# Side-chain recognition between a nanobody and a sigma-70 region 4 domain protein

The target was an RNA polymerase sigma-70 region 4 domain-containing protein from the Terrabacteria group. Its binding site was mostly helical, combining the charged residues of one helix with hydrophobic side chains near the C-terminus. All structures and binding effects described here were computed, and only experiments could confirm them.

Target sequence: MDVTRKRARAWLRMCSRIELDRAMEEARLTEQQREVIELMFTRGLSVVAIKLRCNMDESTVKRILARSYDKIYNVIM

Starting nanobody: EVQLVESGGGLVQPGGSLRLSCTTSTSNVFVKDMGWYRQAPGKQRELVASIGLIGDTKYADSMKGRFTISRDNARNTVFLEMNNLTTEDTAVYYCNALLRIRGRPERHYWGQGTQVTVSS

This is the structural model for those sequences.
Amino acid sequence: MDVTRKRARAWLRMCSRIELDRAMEEARLTEQQREVIELMFTRGLSVVAIKLRCNMDESTVKRILARSYDKIYNVIM
Amino acid sequence: EVQLVESGGGLVQPGGSLRLSCTTSTSNVFVKDMGWYRQAPGKQRELVASIGLIGDTKYADSMKGRFTISRDNARNTVFLEMNNLTTEDTAVYYCNALLRIRGRPERHYWGQGTQVTVSS
């Protein structure tokens, strides 16, 4: 995972719920992107848990996360 | 409309300390950078310190080590802790924020300023 995505992930791990909500709205995450980000960063679910809960494969979850990280990075930077 | 509300200025003796704060008073904004500028009589306004949303800071060289900028992102509030003040720090201190109002372009907004006076 590249540097910009790692920075976005680090910020998401540290931010408050209020900050998370603001950033997701500003970044215009899709409903699916928001759901996956919320499951991982507010509920603490792993990629495996998210794939099972959302009935999708692991590569799809990772792709959604990667795109979400790109969008988040663009608004926090 | 967006308002930046500053507080914490005043009169202090040399060697003293002050803590400035500034809060954005409106909703429906996304705040990126926040910072402090100052202007002494007869001088140009100069950057004191700025802080980005991820906590990255910049300080003017003359403030290095004496001033600390911080922010509370949930409250859209920025702080400036000023220590070991000298008469050279006497100025009006202005809050600045880079923010976007929903549906409008990102812009810089300024507070009205708060006076800091360092005098024996």
């Amino acid at each position: 995972m590249d540097v910009t995505r790692k920075r976005a992930r680090a910020w998401l791990r540290m931010c408050s719920r209020i900050e998370l909500d603001r950033a997701m709205e500003e970044a215009r995450l899709t409903e699916q992107q928001r759901e996956v980000i919320e499951l991982m960063f507010t509920r603490g679910l792993s990629v495996v848990a998210i794939k099972l809960r959302c009935n999708m494969d692991e590569s799809t979850v990772k792709r959604i996360l990667a795109r979400s990280y790109d969008k988040i990075y663009n608004v926090i930077m | 409309e967006v308002q930046l509300v500053e507080s914490g200025g005043g009169l202090v003796q040399p060697g003293g300390s002050l803590r400035l704060s500034c809060t954005t008073s409106t909703s429906n904004v996304f705040v990126k950078d926040m910072g402090w500028y100052r202007q002494a009589p007869g001088k140009q306004r100069e950057l004191v310190a700025s802080i980005g949303l991820i906590g990255d800071t910049k300080y003017a060289d003359s403030m290095k080590g004496r001033f600390t900028i911080s922010r509370d992102n949930a409250r859209n509030t920025v702080f400036l802790e000023m220590n070991n003040l000298t008469t050279e720090d006497t100025a009006v201190y202005y809050c600045n924020a880079l923010l976007r109002i929903r549906g409008r372009p990102e812009r810089h907004y300024w507070g009205q300023g708060t006076q800091v006076t360092v005098s024996s």

Numbering runs sequentially along each chain, without an antibody scheme. Initially, the binder's CDR1 placed F30 against the target helices, while CDR2 residues L53 and I54 met target I76. In CDR3, R100 and R102 paired with target glutamates, and framework residues N73, A74 and N76 hydrogen-bonded to target R22. This design was the first lead, and each trial modified the current lead.

## 1. L99I

L99I in CDR3 ranked lower. Leucine had made no lasting target contact, yet the variant could not be placed reliably. Isoleucine's branching near the backbone may have disturbed the loop.

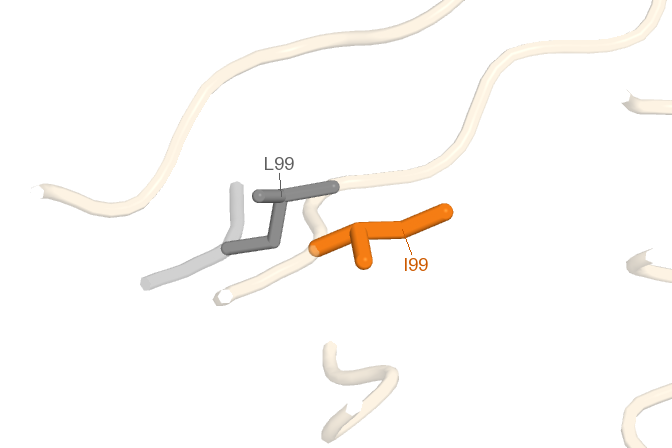
L99I, with no target residue near enough to draw; close-ups show old side chains gray, new ones orange and target residues blue. In every panel, a dashed line is a polar contact in that particular model; a bond that most other predictions lack is treated as absent in the text.

## 2. F30E

F30E in CDR1 was predicted to diminish binding sharply. The phenyl ring had rested against target R22, A23, E26 and V75. Glutamate gave no dependable complex, probably because it removed that nonpolar surface and brought negative charge toward E26.

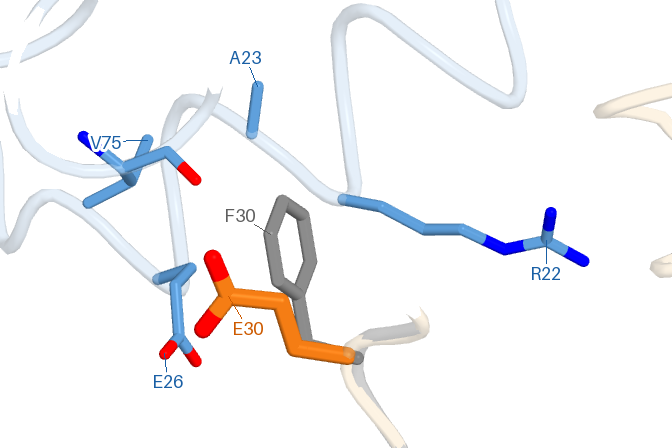
F30E overlaid on the lead's pose, with target R22, A23, E26 and V75.

## 3. K32T

K32T in CDR1 scored far below the lead. Lysine had only grazed target N74, V75 and M77, but without it the binding mode became uncertain. Its reach and positive charge near the target's C-terminus may have mattered.

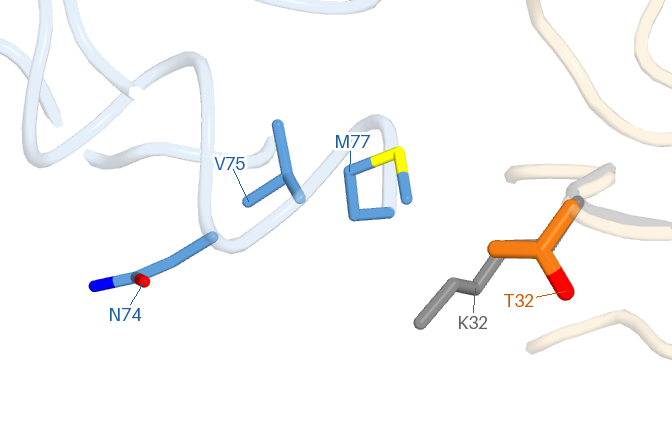
K32T overlaid on the lead's pose, with target N74, V75 and M77.

## 4. R102L

With R102L in CDR3, predicted binding was greatly reduced. Arginine had formed a salt bridge with target E25, which leucine could not supply, and no credible arrangement emerged.

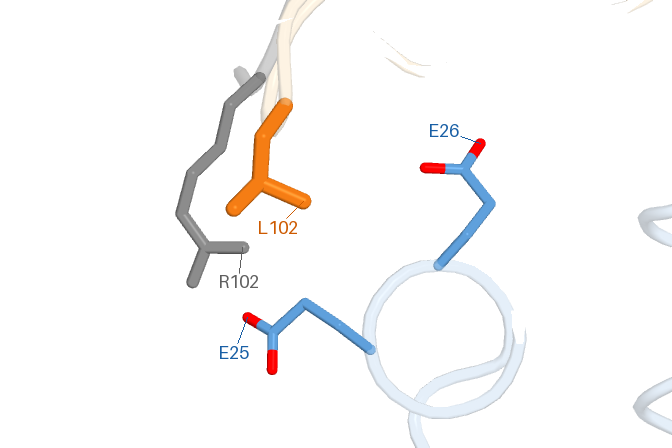
R102L overlaid on the lead's pose, with target E25 and E26.

## 5. F30D

F30D ranked far lower, leaving the complex unresolved. Like glutamate, aspartate presumably could not replace the ring's packing across target R22, A23, E26 and V75.

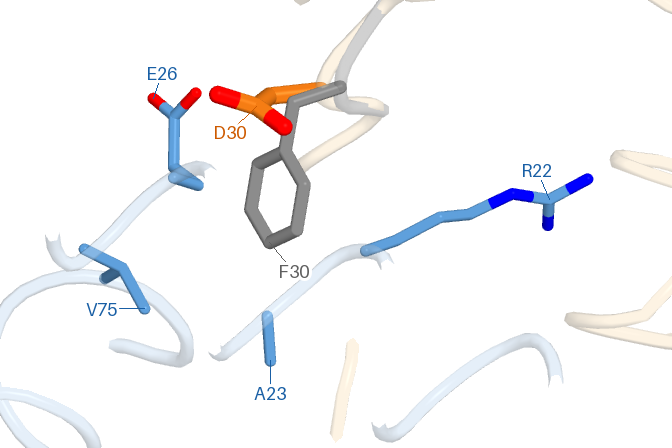
F30D overlaid on the lead's pose, with target R22, A23, E26 and V75.

## 6. R100E

R100E in CDR3 was predicted to diminish binding severely, and the model found no convincing fit. Reversing the charge likely turned a salt bridge with target E26 into repulsion.

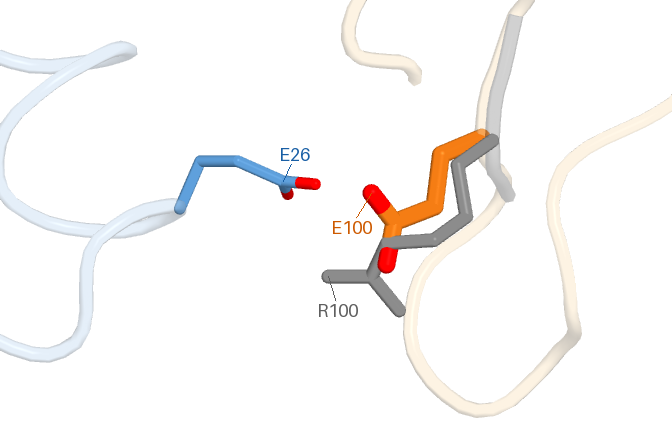
R100E overlaid on the lead's pose, with target E26.

## 7. L53V

L53V in CDR2 scored well below the lead. Leucine had leaned on target I76. Valine, although also hydrophobic, yielded no reliable placement, suggesting that reach or shape mattered.

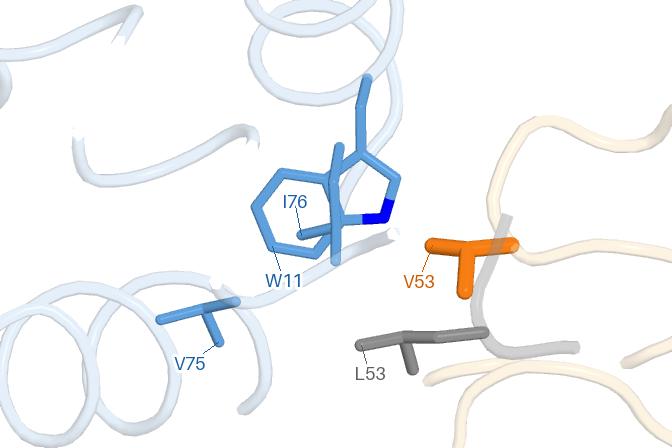
L53V with target W11, V75 and I76.

## 8. G52N + I54L + R104G + R107Q

G52N + I54L + R104G + R107Q ranked higher and became the current lead. In CDR2, N52 met target M77, where glycine had made no stable contact. L54 kept isoleucine's contacts with target W11, I76 and M77 and extended to R7 and Y73. CDR3 positions 104 and 107 stayed clear of the target.

Elsewhere, binder D56 gained a salt bridge with target R7, binder E106 approached the like-charged target E26, and binder N73 lost its contacts with target E19 and R22. Broader CDR2 packing plausibly helped, but this trial could not credit any single replacement.

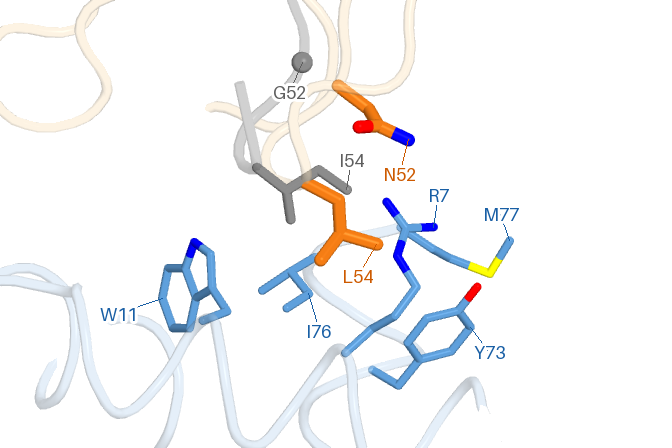
I54L + G52N with target R7, W11, Y73, I76 and M77.

## 9. L54V

L54V ranked far lower and left the binder's position in doubt. The shorter valine probably could not span the surface that leucine covered, from target R7 and W11 to Y73, I76 and M77.

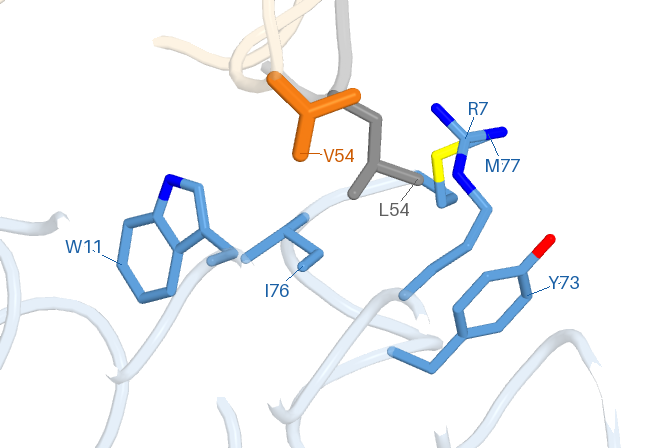
L54V with target R7, W11, Y73, I76 and M77.

## 10. V29I + F30Y + L53G + D56E

For V29I + F30Y + L53G + D56E, predicted binding was much reduced, with no trustworthy complex. The replacements enlarged a residue that brushed target R22, added a hydroxyl to the CDR1 ring, removed a side chain from target I76 and lengthened the partner of target R7. Their effects could not be separated.

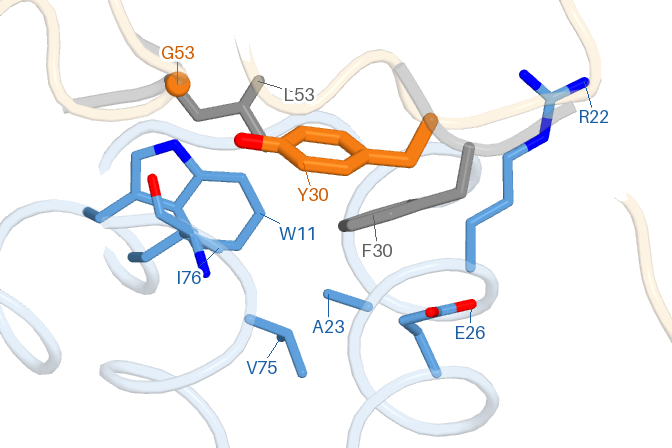
F30Y + L53G overlaid on the lead's pose, with target W11, R22, A23, E26, V75 and I76.

## 11. H108Y

H108Y in CDR3 scored below the lead. Neither side chain engaged the target, and binder E106 no longer lay near target E26, so the contacts did not explain the decline.

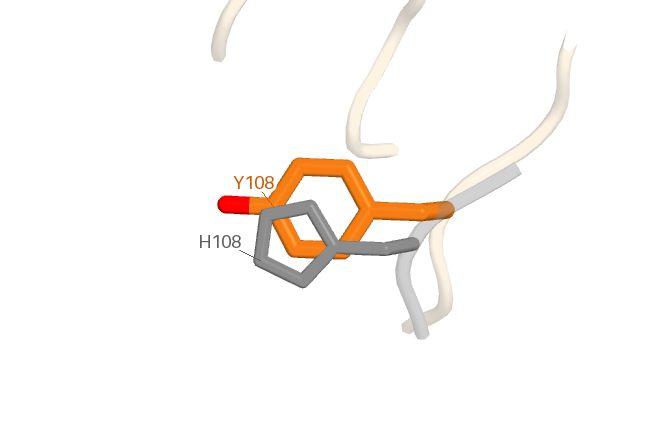
H108Y, with no target residue near enough to draw.

## 12. R100H

R100H ranked much lower, without a dependable binding mode. Arginine had both lain against target E26 and paired with its charge. Histidine, shorter and mostly neutral, probably did neither well.

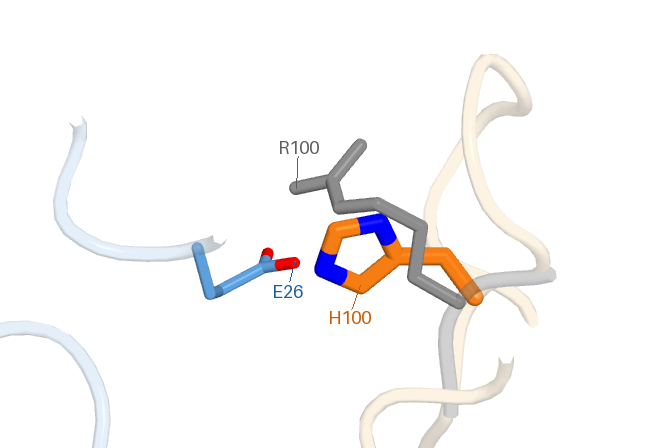
R100H overlaid on the lead's pose, with target E26.

## 13. K32R + N52D + R102S + E106A

K32R + N52D + R102S + E106A was predicted to diminish binding greatly, and no clear fit emerged. It altered the residues against target V75 and M77 and removed both the bridge to target E25 and the like charge near E26. Losing the bridge was a plausible cause, given trial 4, but was not isolated.

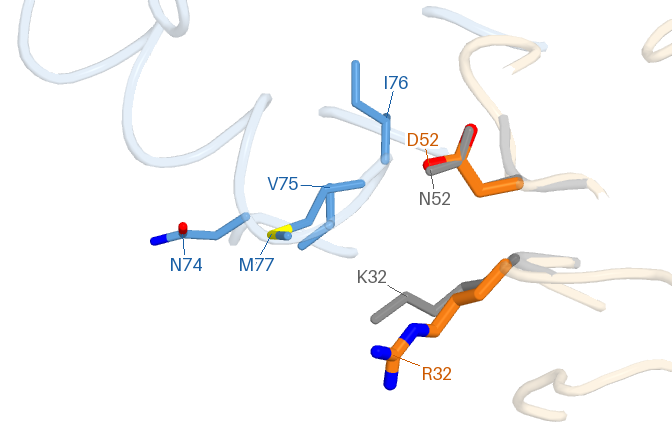
K32R + N52D overlaid on the lead's pose, with target N74, V75, I76 and M77.

## 14. D33V

D33V in CDR1 scored above the lead and was carried forward. Aspartate had only skimmed target M77, and valine made no persistent contact. New packing therefore did not explain the gain, although removing an acid near the target's C-terminus may have helped.

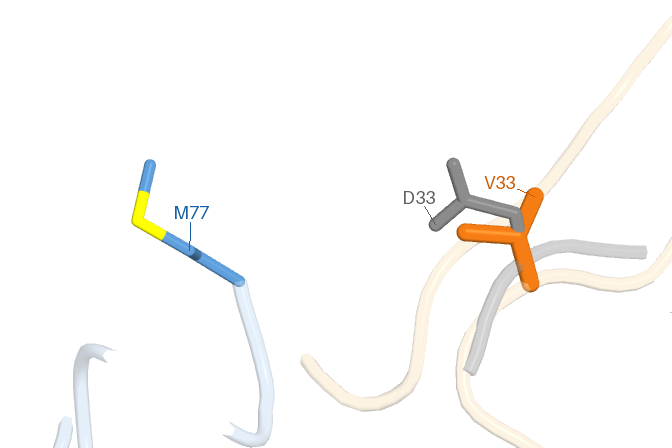
D33V with target M77.

## 15. L53G + L54G + D56G + R100Q

L53G + L54G + D56G + R100Q ranked far lower and could not be positioned reliably. It stripped CDR2 of its leucine packing around target I76 and removed the charges paired with target R7 and E26. The glycines may also have loosened the loop.

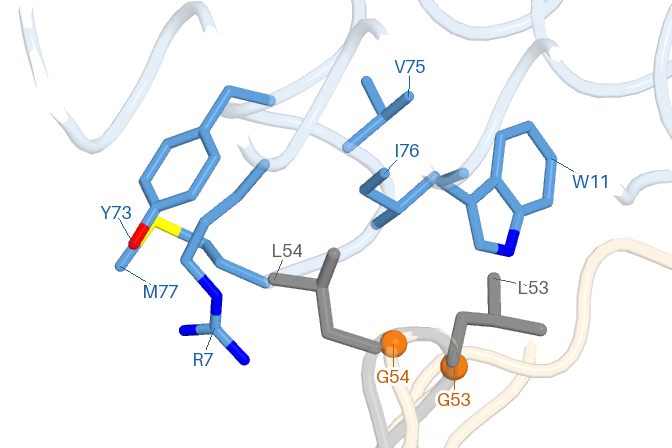
L54G + L53G overlaid on the lead's pose, with target R7, W11, Y73, V75, I76 and M77.

## 16. N52F

With N52F, predicted binding was sharply reduced and the complex became uncertain. Asparagine had fitted against target M77, where a phenyl ring was probably too bulky.

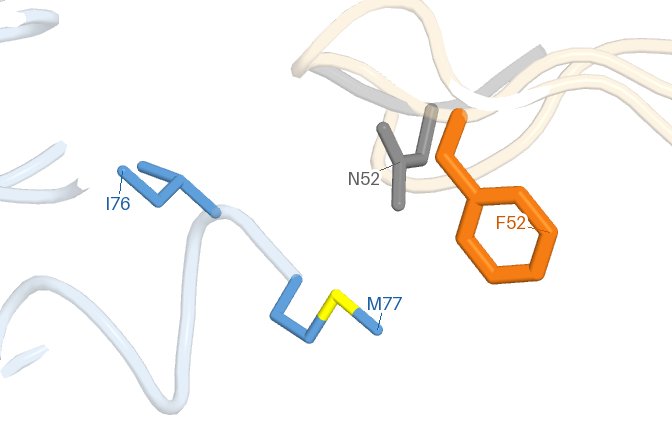
N52F with target I76 and M77.

## 17. E106L

E106L in CDR3 was predicted to boost binding substantially and became the current lead. Glutamate had sat near target E26, whereas leucine made no lasting contact, suggesting relief of repulsion. Binder K32 gained hydrogen bonds to the backbone of target V75 and M77, and L54 formed a backbone-to-backbone bond with target I76. Binder R102 no longer lay near the like-charged target R22, while F30 lost contact with target A23.

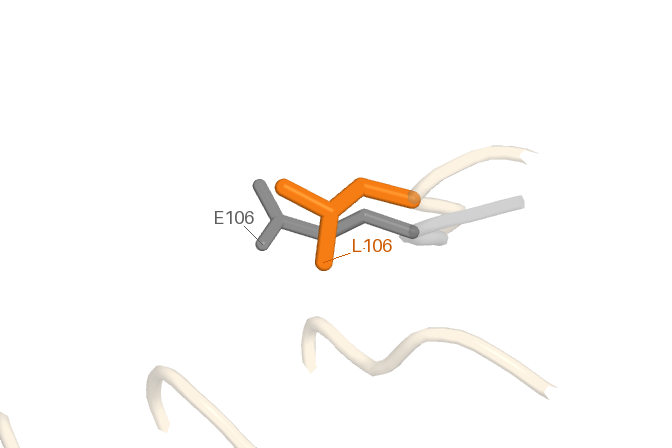
E106L, with no target residue near enough to draw.

## 18. N52Q

N52Q scored far below the lead. Glutamine still touched target M77, and binder F30 and L53 gained contacts with target A23 and W11, respectively. However, binder K32 lost its hydrogen bonds to the backbone of target N74, V75 and M77. The extra methylene apparently displaced this network, a loss the added packing did not offset.

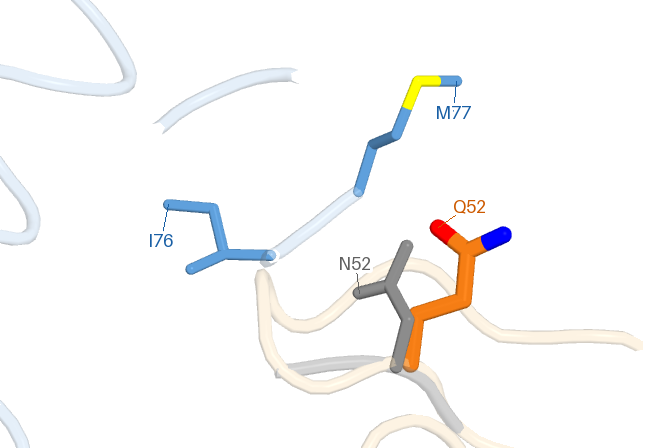
N52Q with target I76 and M77.

## 19. L54I

L54I, a return to the starting residue, ranked lower. Isoleucine retained contact with target R7, Y73 and I76, including the backbone bond, but lost W11 and M77. Because these side chains are isomers, the difference pointed to branching geometry.

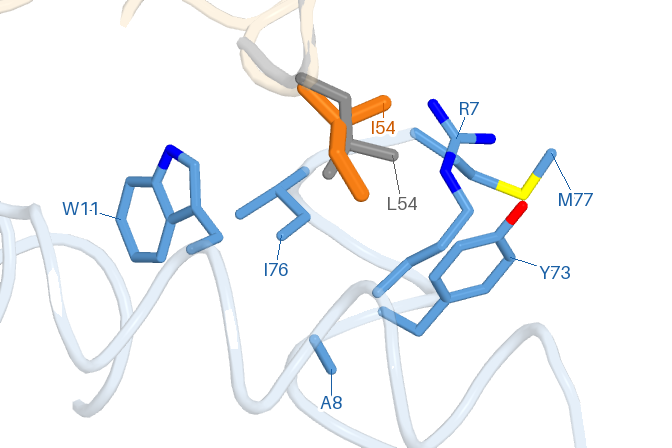
L54I with target R7, A8, W11, Y73, I76 and M77.

## What the target favored

The best design came from trial 17 and carried D33V + G52N + I54L + R104G + E106L + R107Q. It ranked far higher than the start, and its interface was modelled with confidence.

Final nanobody: EVQLVESGGGLVQPGGSLRLSCTTSTSNVFVKVMGWYRQAPGKQRELVASINLLGDTKYADSMKGRFTISRDNARNTVFLEMNNLTTEDTAVYYCNALLRIRGGPLQHYWGQGTQVTVSS

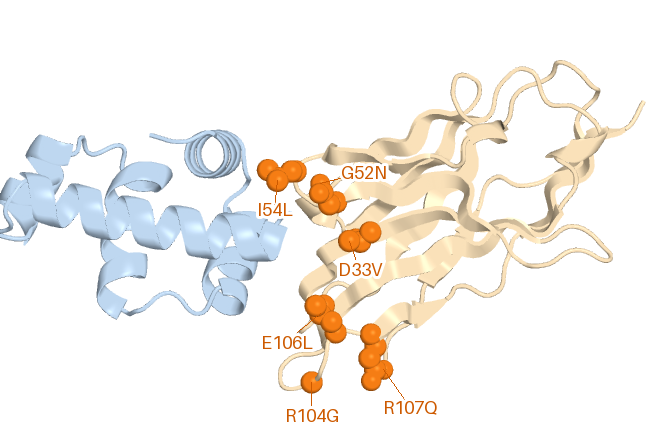
The final complex, target pale blue and binder pale orange, with side chains that differ from the start as orange spheres.

Around the target's C-terminus, the predictions favored closely matched shapes: leucines at binder positions 53 and 54 against target I76 and its neighbors, a compact asparagine at 52 against M77, and lysine at 32 bonding to the target backbone. Binder D56 complemented target R7.

Along the charged helix, they favored phenylalanine at binder position 30 and arginines at 100 and 102, paired with target E26 and E25. Framework N73 and A74 also contacted target E19 and R22 in the final model.

The predictions disfavored acids at binder positions 30, 33, 100 and 106, valine in place of either CDR2 leucine, and side chains larger than asparagine at 52. Even positions without direct contact, such as 99 and 108, fared better with their original residues.